# Engineering an antibody Fv against a mycobacterial ESX-1 secretion-associated protein

The target is an ESX-1 secretion-associated protein from Mycobacterium.

Target sequence: MYTDAALEQAVAEFAELDRVERIGETRGHLLTHLSDAVKALHKAASSLEQLRSNTVYDVEFVDGRDGRDVATFLDDSIRNTRAAYAVAHAVIDRETP

Starting Fv: VH: QVQLQESGPGLVKPSQTLSLTCTVSAYSITNYAYWNWIRQHPGKGLEWIGYINYRGSTNYNPSLKSRVTISRDTSKNQFSLKLSSVTAADTAVYYCARIFGPIPFDSWGQGTTLTVSS VL: DIQMTQSPSSLSASVGDRVTITCRASQNIGDKLAWYQQKPGKVPKPLIYSADVLLSGVPSRFSGSGSGTDFTLTISSLQPEDVATYFCHQYSSEPYTFGAGTKLELK

Co-folded model of the target and the binder:
């Protein structure tokens, strides 16, 4: 027969296990979303390169200062988002037994 | 831009220990990345050997695990491969490579040829 | 270990041809598949990761497709500089493994 204190301990332990599981799931979602963001940025960079290689499109947009600025900001965004993934992955690795 | 450069002896006798070093520039090996060794046998595909990560933790290909040690020298920004008891089957081009973020092997060294000759 | 079976082992094609190279994984690897180009005497160069995402600076004539176990690299119009050996690589699980390669030559 369980005492009231023994029952309270069992409930607390179950709640802690559930909390740990939900943290692990949320960490997995963070890494997936950051990976998806890197993919999307690379696809944008591929679209920019396609515009540069197709004479039907606006060459000034691609070849002028505005086109260079788009390319520069895309490169920076890719580098920063990859770094965010790397840090998040490292923190998750450090905290996983 | 991160740059990786392999160095090593070029020729090793059977039963000796192969020792290679990868020098990394423009990026600290203690930052968030995985530092890998990969080899390519003559006329064959690529084989992953293992890595050492930003914290110094290692993981090795089970097929080589008993003979492999990967280590690092953070003061020189280098990581190294030791492969013991080499045979002619270990003759290959050896590459170092980085995994950074969600992209596999985004940067490679130029490779160094190692020949095991009896 | 996940085996990567690449086909064909070699092929010849003419400039302007559409080229298709396939890679099959022995287990489901999701989209964790990369393609590399290696010219003679050179280091492998990454082309594609996550099955279909081109790295920066890779010409748009290269494309990738597939998920699960069956993957394809396509060159829409072969150029002389595309003569190389192409490798697939799975990074779903360790040990990381590579296909044996497809040697592409000009006719």
């Amino acid at each position: 027969m369980y005492t009231d204190a023994a029952l309270e301990q069992a409930v607390a332990e179950f709640a802690e296990l559930d909390r740990v599981e939900r943290i692990g799931e949320t960490r997995g979602h963070l890494l997936t979303h950051l990976s998806d963001a890197v993919k999307a940025l690379h696809k944008a960079a591929s679209s920019l390169e396609q515009l540069r290689s197709n004479t039907v499109y606006d060459v000034e947009f691609v070849d002028g200062r505005d086109g260079r600025d788009v390319a520069t900001f895309l490169d920076d965004s890719i580098r920063n988002t990859r770094a965010a993934y790397a840090v998040a992955h490292a923190v998750i690795d450090r905290e996983t037994p | 831009q991160v740059q990786l450069q392999e160095s090593g002896p070029g020729l090793v006798k059977p039963s000796q220990t192969l020792s290679l070093t990868c020098t990394v520039s423009a990026y600290s090996i203690t930052n968030y990345a995985y530092w890998n060794w990969i080899r390519q046998h003559p006329g064959k595909g690529l084989e992953w050997i293992g890595y050492i990560n930003y914290r110094g933790s290692t993981n090795y290909n089970p097929s080589l695990k008993s003979r492999v040690t990967i280590s690092r020298d953070t003061s020189k920004n280098q990581f190294s491969l030791k492969l013991s008891s080499v045979t002619a089957a270990d003759t290959a081009v050896y590459y170092c490579a980085r995994i950074f973020g969600p992209i596999p092997f985004d940067s490679w060294g130029q490779g160094t040829t190692l020949t095991v000759s009896s | 270990d996940i085996q990567m079976t690449q086909s064909p082992s070699s092929l010849s094609a003419s400039v302007g041809d559409r080229v298709t190279i396939t890679c099959r994984a022995s287990q489901n690897i999701g989209d964790k598949l990369a393609w590399y180009q290696q010219k003679p005497g050179k280091v492998p160069k990454p082309l594609i990761y996550s099955a279909d995402v081109l790295l920066s600076g890779v010409p748009s004539r290269f494309s990738g497709s597939g998920s699960g176990t069956d993957f394809t690299l396509t060159i829409s119009s072969l150029q002389p500089e595309d003569v190389a050996t192409y490798f697939c690589h799975q990074y779903s699980s360790e040990p990381y493994t590579f296909g044996a390669g497809t040697k592409l030559e000009l006719k």

Every structure and every outcome described here comes from computational prediction, and none has been measured.

## The CDR-H3 loop and its neighbours

Step 1 is heavy Phe100Glu + Gly101Pro, with each chain numbered sequentially. Phe100 lies against target Arg82, Ala83 and Ala86, and its backbone hydrogen-bonds to Arg82; Gly101 only grazes the target. The variant ranks worse than the parent, meaning the best design so far, and is dropped. No reliable pose emerges. Proline may distort the loop, but its effect cannot be separated from that of glutamate.

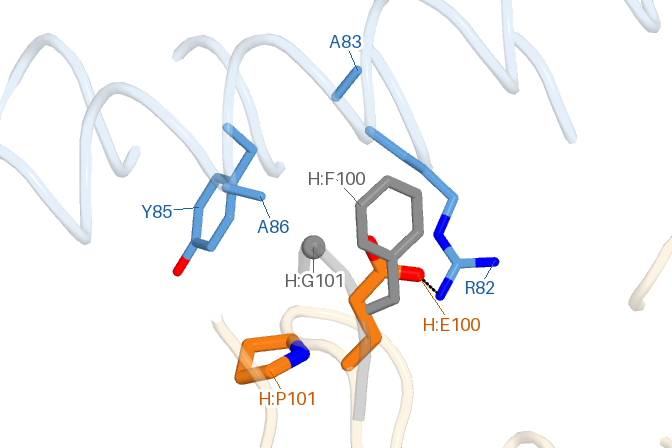
Heavy Phe100Glu + Gly101Pro, with old side chains in gray, new ones in orange, and target Arg82, Ala83, Tyr85 and Ala86 in blue. In every panel, a dashed line is a polar contact in that particular model; a bond that most other predictions lack is treated as absent in the text.

Step 2 combines heavy Tyr34Gly + light Asp52Ala. Tyr34 rests on target His89 and hydrogen-bonds to Asp93, while light Asp52 just reaches target Lys43. This pair underperforms in silico and cannot be placed with confidence. Deleting an entire aromatic side chain seems the likelier cause, though neither change is tested alone.

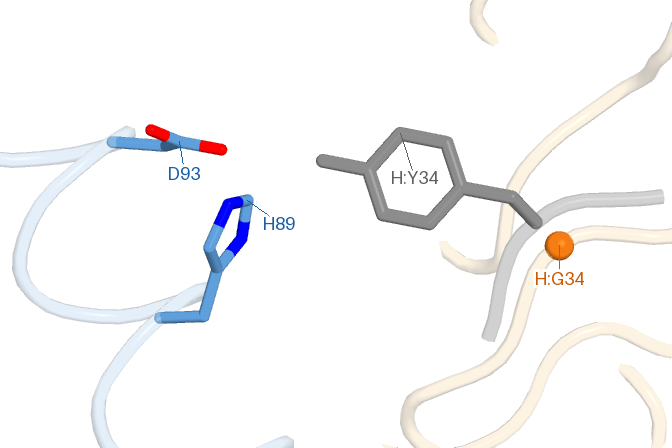
Heavy Tyr34Gly beside target His89 and Asp93.

Step 3 makes light Tyr49Ser + Ser50Gln. The framework residue Tyr49 touches and hydrogen-bonds to target His42, and light Ser50 does the same with target Lys39. The result is a poorer predicted binder, so the starting design remains the parent. Without a dependable pose, disruption of those hydrogen bonds is only a plausible explanation.

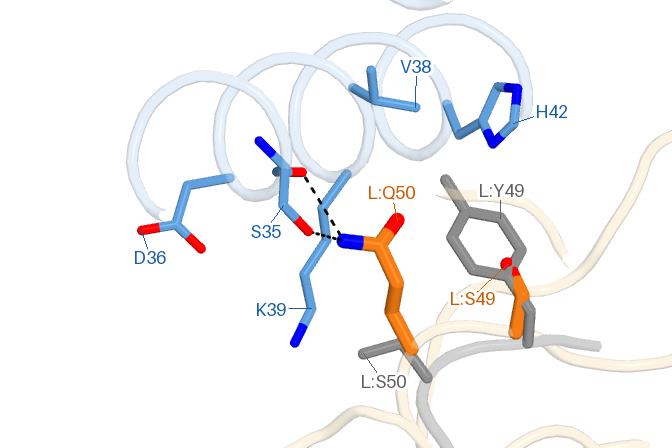
Light Tyr49Ser + Ser50Gln near target Ser35, Lys39 and His42.

## Around target Arg82 and His42

Step 4 introduces heavy Ile103Leu + heavy Asp106Glu + light Ser56Leu. Ile103 leans on target Arg82, Asp106 forms a salt bridge with it, and light Ser56 brushes target His42 and Ile78. Predicted affinity is higher, and this variant becomes the parent.

Heavy Leu103 now reaches target His42 as well as Arg82, heavy Glu106 keeps the salt bridge, and light Leu56 settles against target His42 and Ile78. A hydrogen bond to the backbone of target Ala90 passes from heavy Tyr54 to heavy Arg55. The leucines probably fill space better, and the longer acid may meet the arginine more comfortably, but the gain belongs to the set.

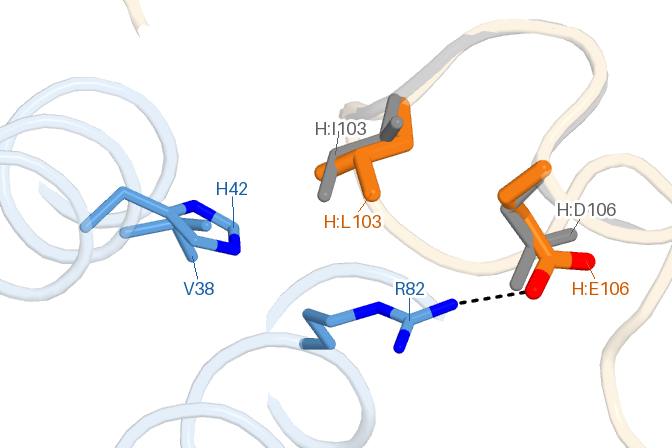
Heavy Ile103Leu + Asp106Glu with target Val38, His42 and Arg82.

Step 5 is heavy Tyr34Phe + Phe100Ile. In the parent, Tyr34 contacts target His89, and Phe100 covers target Arg82, Ala83 and Ala86. The variant comes out behind in the prediction. Phe34 has no lasting contact, and Ile100 retains only Arg82. Heavy Tyr32 shifts from target Val87 to His89, and heavy Tyr54 gains a hydrogen bond while Arg55 loses one. Thinner packing at the changed sites may explain the decline.

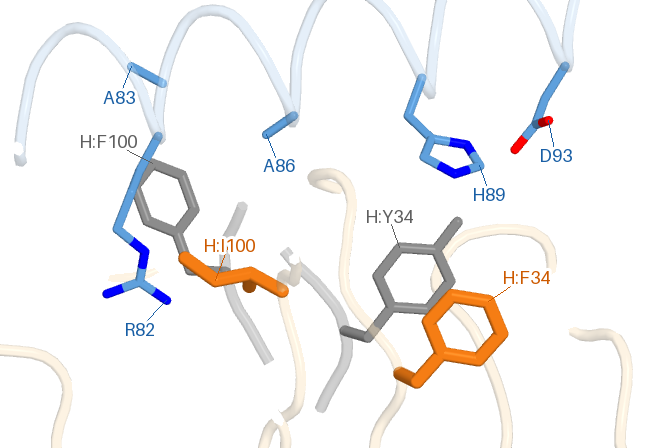
Heavy Tyr34Phe + Phe100Ile with target Arg82, Ala86, His89 and Asp93.

Step 6 pairs heavy Asn31Gly + light Leu55Phe. Asn31 has no consistent contact with the target, and Leu55 only skims target His42. The pair outperforms the parent in silico and is carried forward. Neither new residue steadily touches the target, and heavy Arg55 loses its hydrogen bond to target Ala90, so the contacts do not explain the gain.

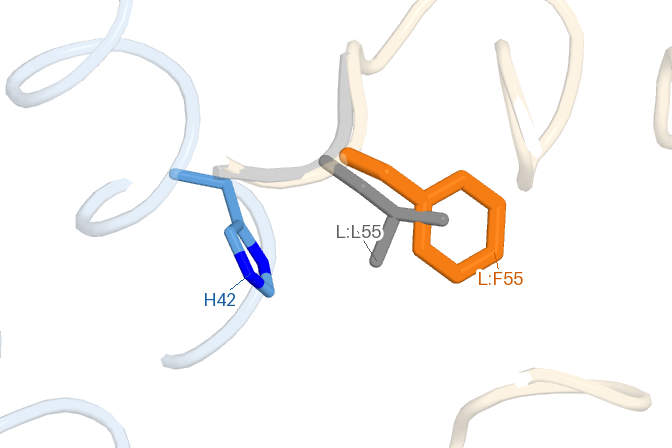
Light Leu55Phe near target His42.

## The helix bearing target Lys39

Step 7 tests heavy Pro102Gly + light Asp31Gly. Pro102 nestles among target Ser35, Val38, Arg82 and Tyr85, and light Asp31 forms a salt bridge with target Lys39. Predicted affinity is lower. Gly102 keeps only a faint contact with Tyr85, the salt bridge disappears, and heavy Leu103 leaves target His42. Lost packing, lost charge pairing and a more flexible loop could all contribute.

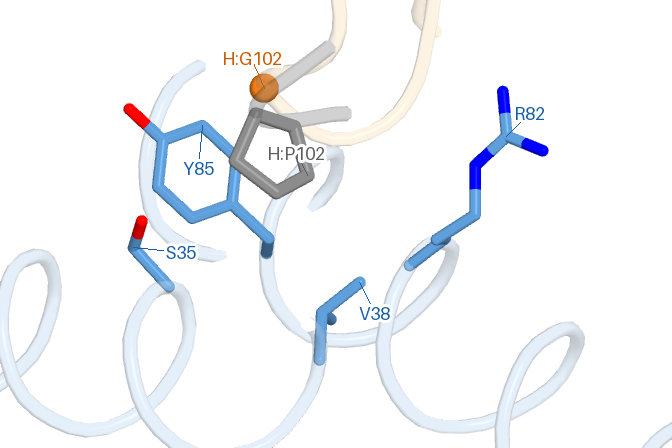
Heavy Pro102Gly among target Ser35, Val38, Arg82 and Tyr85.

Step 8 applies light Tyr49Ser + Ser50Gln to the current parent. Here both old residues lie against target Lys39; Ser50 hydrogen-bonds to it, while Tyr49 touches and hydrogen-bonds to target His42. The variant ranks far worse.

The pose shifts, with Gln50 hydrogen-bonding to target Ser35 and Lys39 and light Asp52 forming a salt bridge to that lysine. However, Ser49 holds no steady contact, light Leu56 leaves target His42 and Ile78, and light Ser60 leaves target Gln50. New polar bonds apparently cannot repay the packing lost across the light chain.

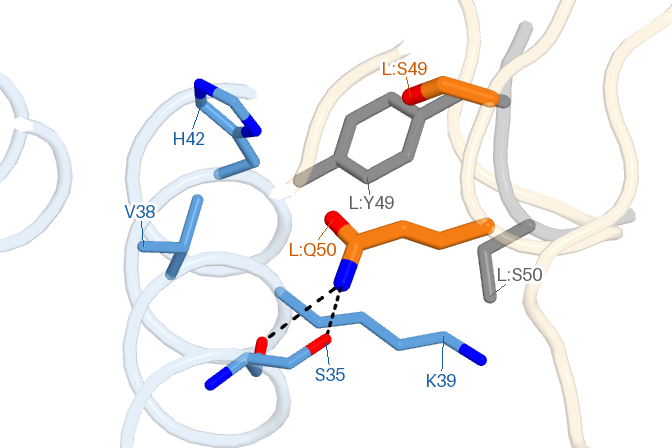
Light Tyr49Ser + Ser50Gln with target Ser35, Val38, Lys39 and His42.

Step 9 combines heavy Phe100Asp + heavy Glu106Asp + light Val53Phe. Phe100 covers target Arg82, Ala83 and Ala86, Glu106 pairs with the arginine, and light Val53 sits against target Lys39 and His42. This is a far poorer predicted binder, with no trustworthy pose. The shorter acid at 106 or crowding at 53 could be responsible, but this step cannot separate the three changes.

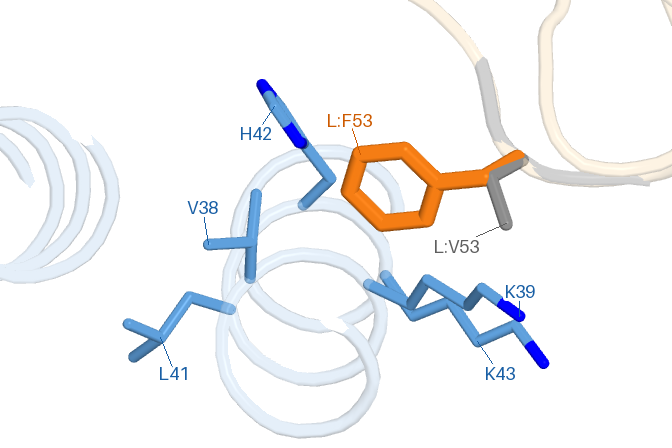
Light Val53Phe, with the variant laid onto the parent's pose, near target Lys39, His42 and Lys43.

## Aromatic contacts on both chains

Step 10 is heavy Tyr32Ile + heavy Arg55Tyr + light Tyr49Leu. Tyr32 spans target Ala86, Val87 and Ala90, Arg55 grazes target Asp93 and Arg94, and Tyr49 engages target Lys39 and His42. The variant comes out far behind in the prediction.

Ile32 gives up Ala90, which heavy Tyr55 now contacts along with Arg94. Leu49 still touches His42 but cannot hydrogen-bond through its side chain. Although some packing appears elsewhere, light Ser50 loses its bond to Lys39 and light Leu56 slips off His42. A weakened network around light position 49 is a likely contributor.

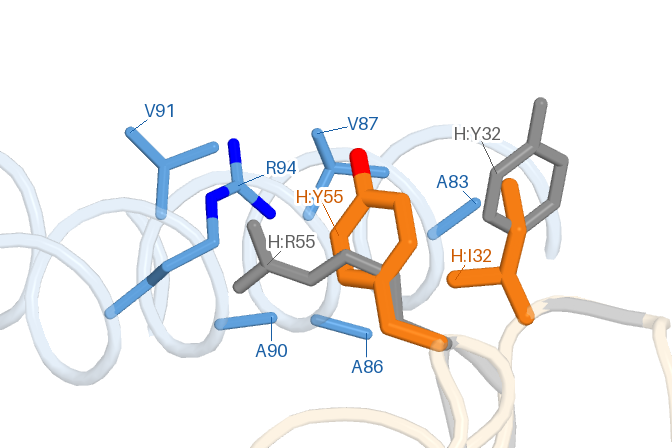
Heavy Tyr32Ile + Arg55Tyr, with the parent laid onto the new pose, near target Ala86, Val87, Ala90 and Arg94.

Step 11 makes heavy Tyr32Phe + Pro102Phe. Tyr32 lies on target Ala86, Val87 and Ala90, and Pro102 on target Ser35, Val38, Arg82 and Tyr85. The pair underperforms in silico. Phe32 preserves the tyrosine's packing, whereas Phe102 trades Arg82 for target Lys39, and heavy Leu103 loses target His42. Taken with step 7, this suggests that proline's compact, rigid ring suits the site.

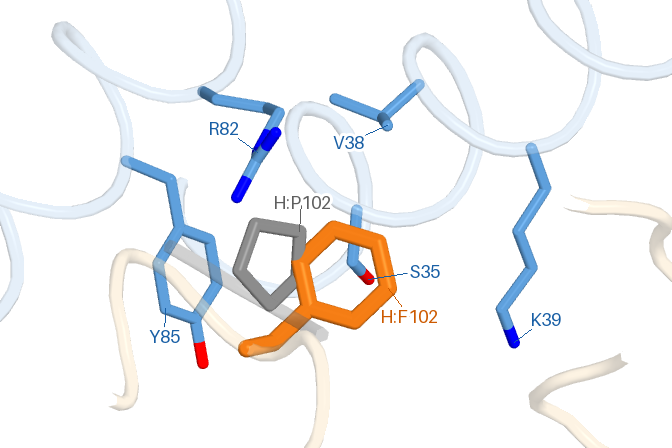
Heavy Pro102Phe among target Ser35, Val38, Lys39, Arg82 and Tyr85.

Step 12 introduces heavy Phe100Leu + light Ser50Asp. Phe100 rests on target Arg82, Ala83 and Ala86, while Ser50 touches and hydrogen-bonds to target Lys39. The variant ranks worse. Asp50 gains a salt bridge to Lys39, but Leu100 keeps only the backbone hydrogen bond to Arg82. Heavy Pro102 also loses Arg82, and light Tyr49 loses Lys39. The added charge pair seems insufficient to offset the looser fit.

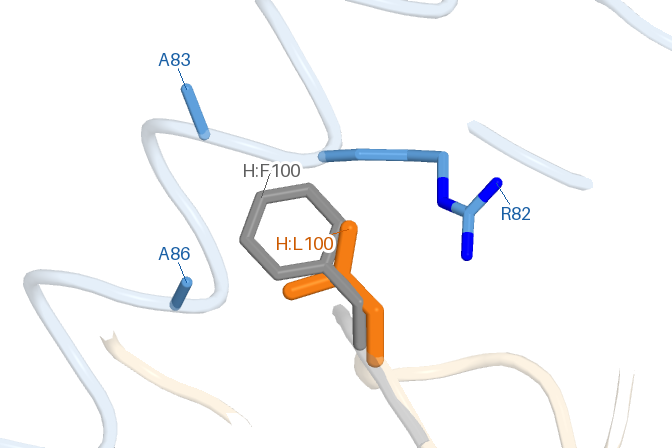
Heavy Phe100Leu beside target Arg82, Ala83 and Ala86.

Step 13 tests heavy Gly101Ile + light Tyr49Trp. Gly101 lightly touches target Arg82, Tyr85 and Ala86; Tyr49 lies on target Lys39 and His42, hydrogen-bonding to the latter. Predicted affinity is about the same, and the parent is retained.

Ile101 meets Tyr85, while Trp49 keeps the tyrosine's interactions and adds target Val38. Heavy Tyr32 moves from target Val87 and Ala90 to His89, and heavy Phe100 loses target Ala83. Tryptophan appears to be tolerated because it too offers an aromatic ring and a hydrogen-bond donor.

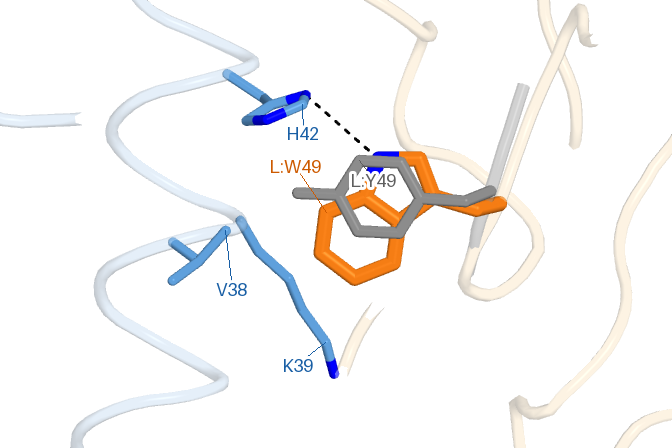
Light Tyr49Trp with target Val38, Lys39 and His42.

## The helix face from target Arg82 to Asp93

Step 14 is heavy Phe100Asp + Gly101Lys. Phe100 covers target Arg82, Ala83 and Ala86 and bonds to Arg82 through its backbone, while Gly101 skims target Arg82, Tyr85 and Ala86. The variant is a better predicted binder and becomes the parent.

Asp100 keeps the backbone bond and adds a salt bridge, so Arg82 now pairs with both heavy Asp100 and Glu106. Lys101 only brushes target Tyr85 and His89. Heavy Tyr32 leaves target Val87 and Ala90 to touch and hydrogen-bond to His89, and heavy Pro102 loses target Val38. Charge pairing plausibly replaces the ring's packing, but steps 1 and 9 show that an acid at 100 is no guarantee; the accompanying residues seem to matter.

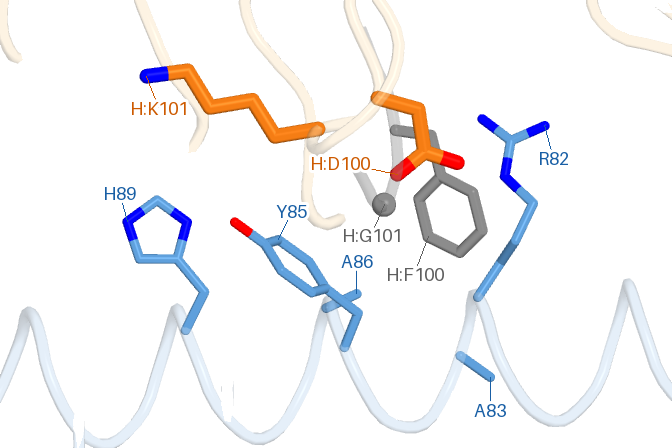
Heavy Phe100Asp + Gly101Lys with target Arg82, Tyr85, Ala86 and His89.

Step 15 pairs heavy Tyr32Trp + light Val53Tyr. Tyr32 now contacts target Ala86 and His89, hydrogen-bonding to the histidine, and Val53 fits against target Lys39, His42 and Lys43. In the prediction, the pair comes out behind. Trp32 adds target Ala90 but lacks the hydrogen bond, and Tyr53 loses His42. Light Asp52 gains a backbone bond to Lys43, but light Ser50 loses its packing against Lys39 and heavy Arg55 its salt bridge to target Asp93. The larger rings may displace useful neighbouring contacts.

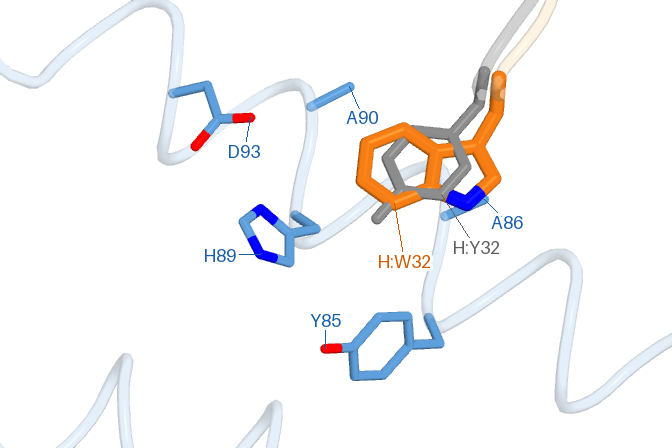
Heavy Tyr32Trp near target Ala86, His89, Ala90 and Asp93.

Step 16 makes heavy Lys101Gly + Glu106Asp. Lys101 grazes target Tyr85 and His89, and Glu106 forms a salt bridge with target Arg82. Predicted affinity is far lower.

Gly101 still brushes Tyr85, Asp106 keeps the bridge, and heavy Pro102 regains target Val38, but heavy Arg98 now lies close to the like-charged Arg82. The shorter acid may draw the arginines together, and glycine may loosen the loop. This variant does retain a pose, and it differs from that of step 9 only by having valine at light 53, which suggests that phenylalanine was disruptive there.

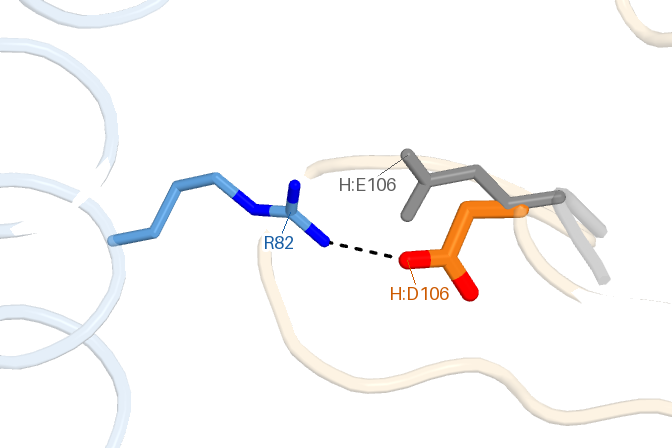
Heavy Glu106Asp beside target Arg82.

Step 17 combines heavy Tyr32Asp + light Tyr49Met. Each tyrosine lies against a target histidine and hydrogen-bonds to it, Tyr32 with His89 and Tyr49 with His42. The variant underperforms by a wide margin in silico, and the parent stands. No confident placement is found, plausibly because both ring contacts are removed at once.

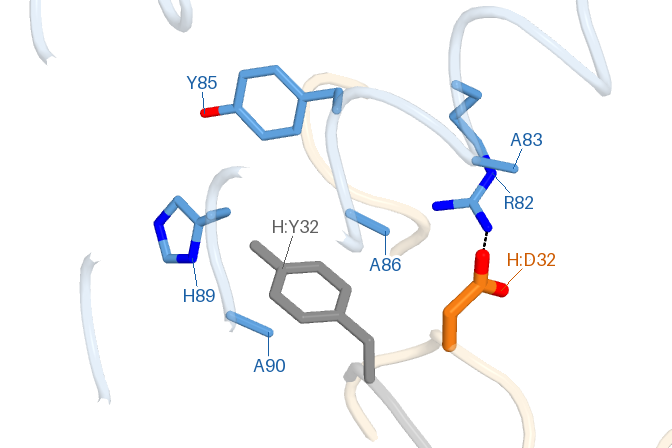
Heavy Tyr32Asp near target Tyr85, Ala86, His89 and Ala90.

## The interface as a whole

The best design is that of step 14, which ranks far better than the start in the prediction. It carries heavy Asn31Gly + Phe100Asp + Gly101Lys + Ile103Leu + Asp106Glu and light Leu55Phe + Ser56Leu. Its interface is modelled with moderate confidence.

Final Fv: VH: QVQLQESGPGLVKPSQTLSLTCTVSAYSITGYAYWNWIRQHPGKGLEWIGYINYRGSTNYNPSLKSRVTISRDTSKNQFSLKLSSVTAADTAVYYCARIDKPLPFESWGQGTTLTVSS VL: DIQMTQSPSSLSASVGDRVTITCRASQNIGDKLAWYQQKPGKVPKPLIYSADVLFLGVPSRFSGSGSGTDFTLTISSLQPEDVATYFCHQYSSEPYTFGAGTKLELK

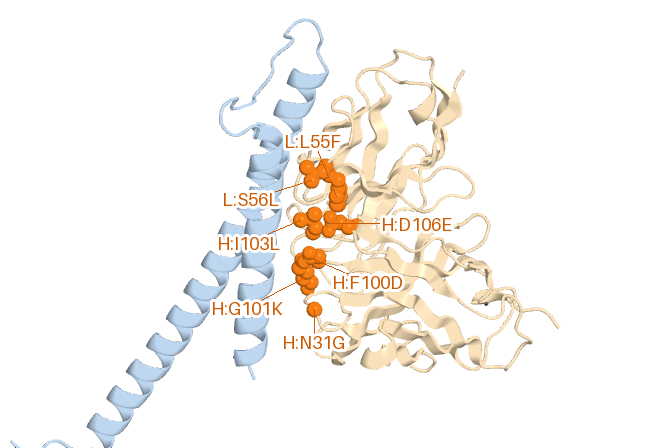
The final complex, with the target in pale blue, the binder in pale orange, and side chains that differ from the start as orange spheres.

The predictions favor a binder that meets target Arg82 with acids and close packing: aspartate at heavy 100, glutamate at 106 and leucine at 103, with heavy Pro102 resting on target Ser35 and Tyr85. They also favor aromatic rings against the target's histidines. Heavy Tyr32 and Tyr34 serve His89, while His42 takes a hydrogen-bonding ring at light 49, either tyrosine or apparently tryptophan, flanked by the aliphatic light Val53 and Leu56.

Around this core, light Asp31 and Ser50 meet target Lys39, light Asp52 meets target Lys43, and heavy Tyr54 and Arg55 meet target Asp93. Heavy Gly31, heavy Lys101 and light Phe55 accompany predicted gains without a clear contact role.

Because the changes come in groups, preferences at single positions remain inferences. With that caution, the predictions disfavor non-aromatic residues at light 49 or heavy 32, bulky rings at light 53, and smaller aliphatic substitutes for phenylalanine at heavy 100. They also argue against replacing heavy Tyr34 or Pro102, shortening heavy Glu106, or gaining a polar bond at the expense of the packing around target Lys39 and His42.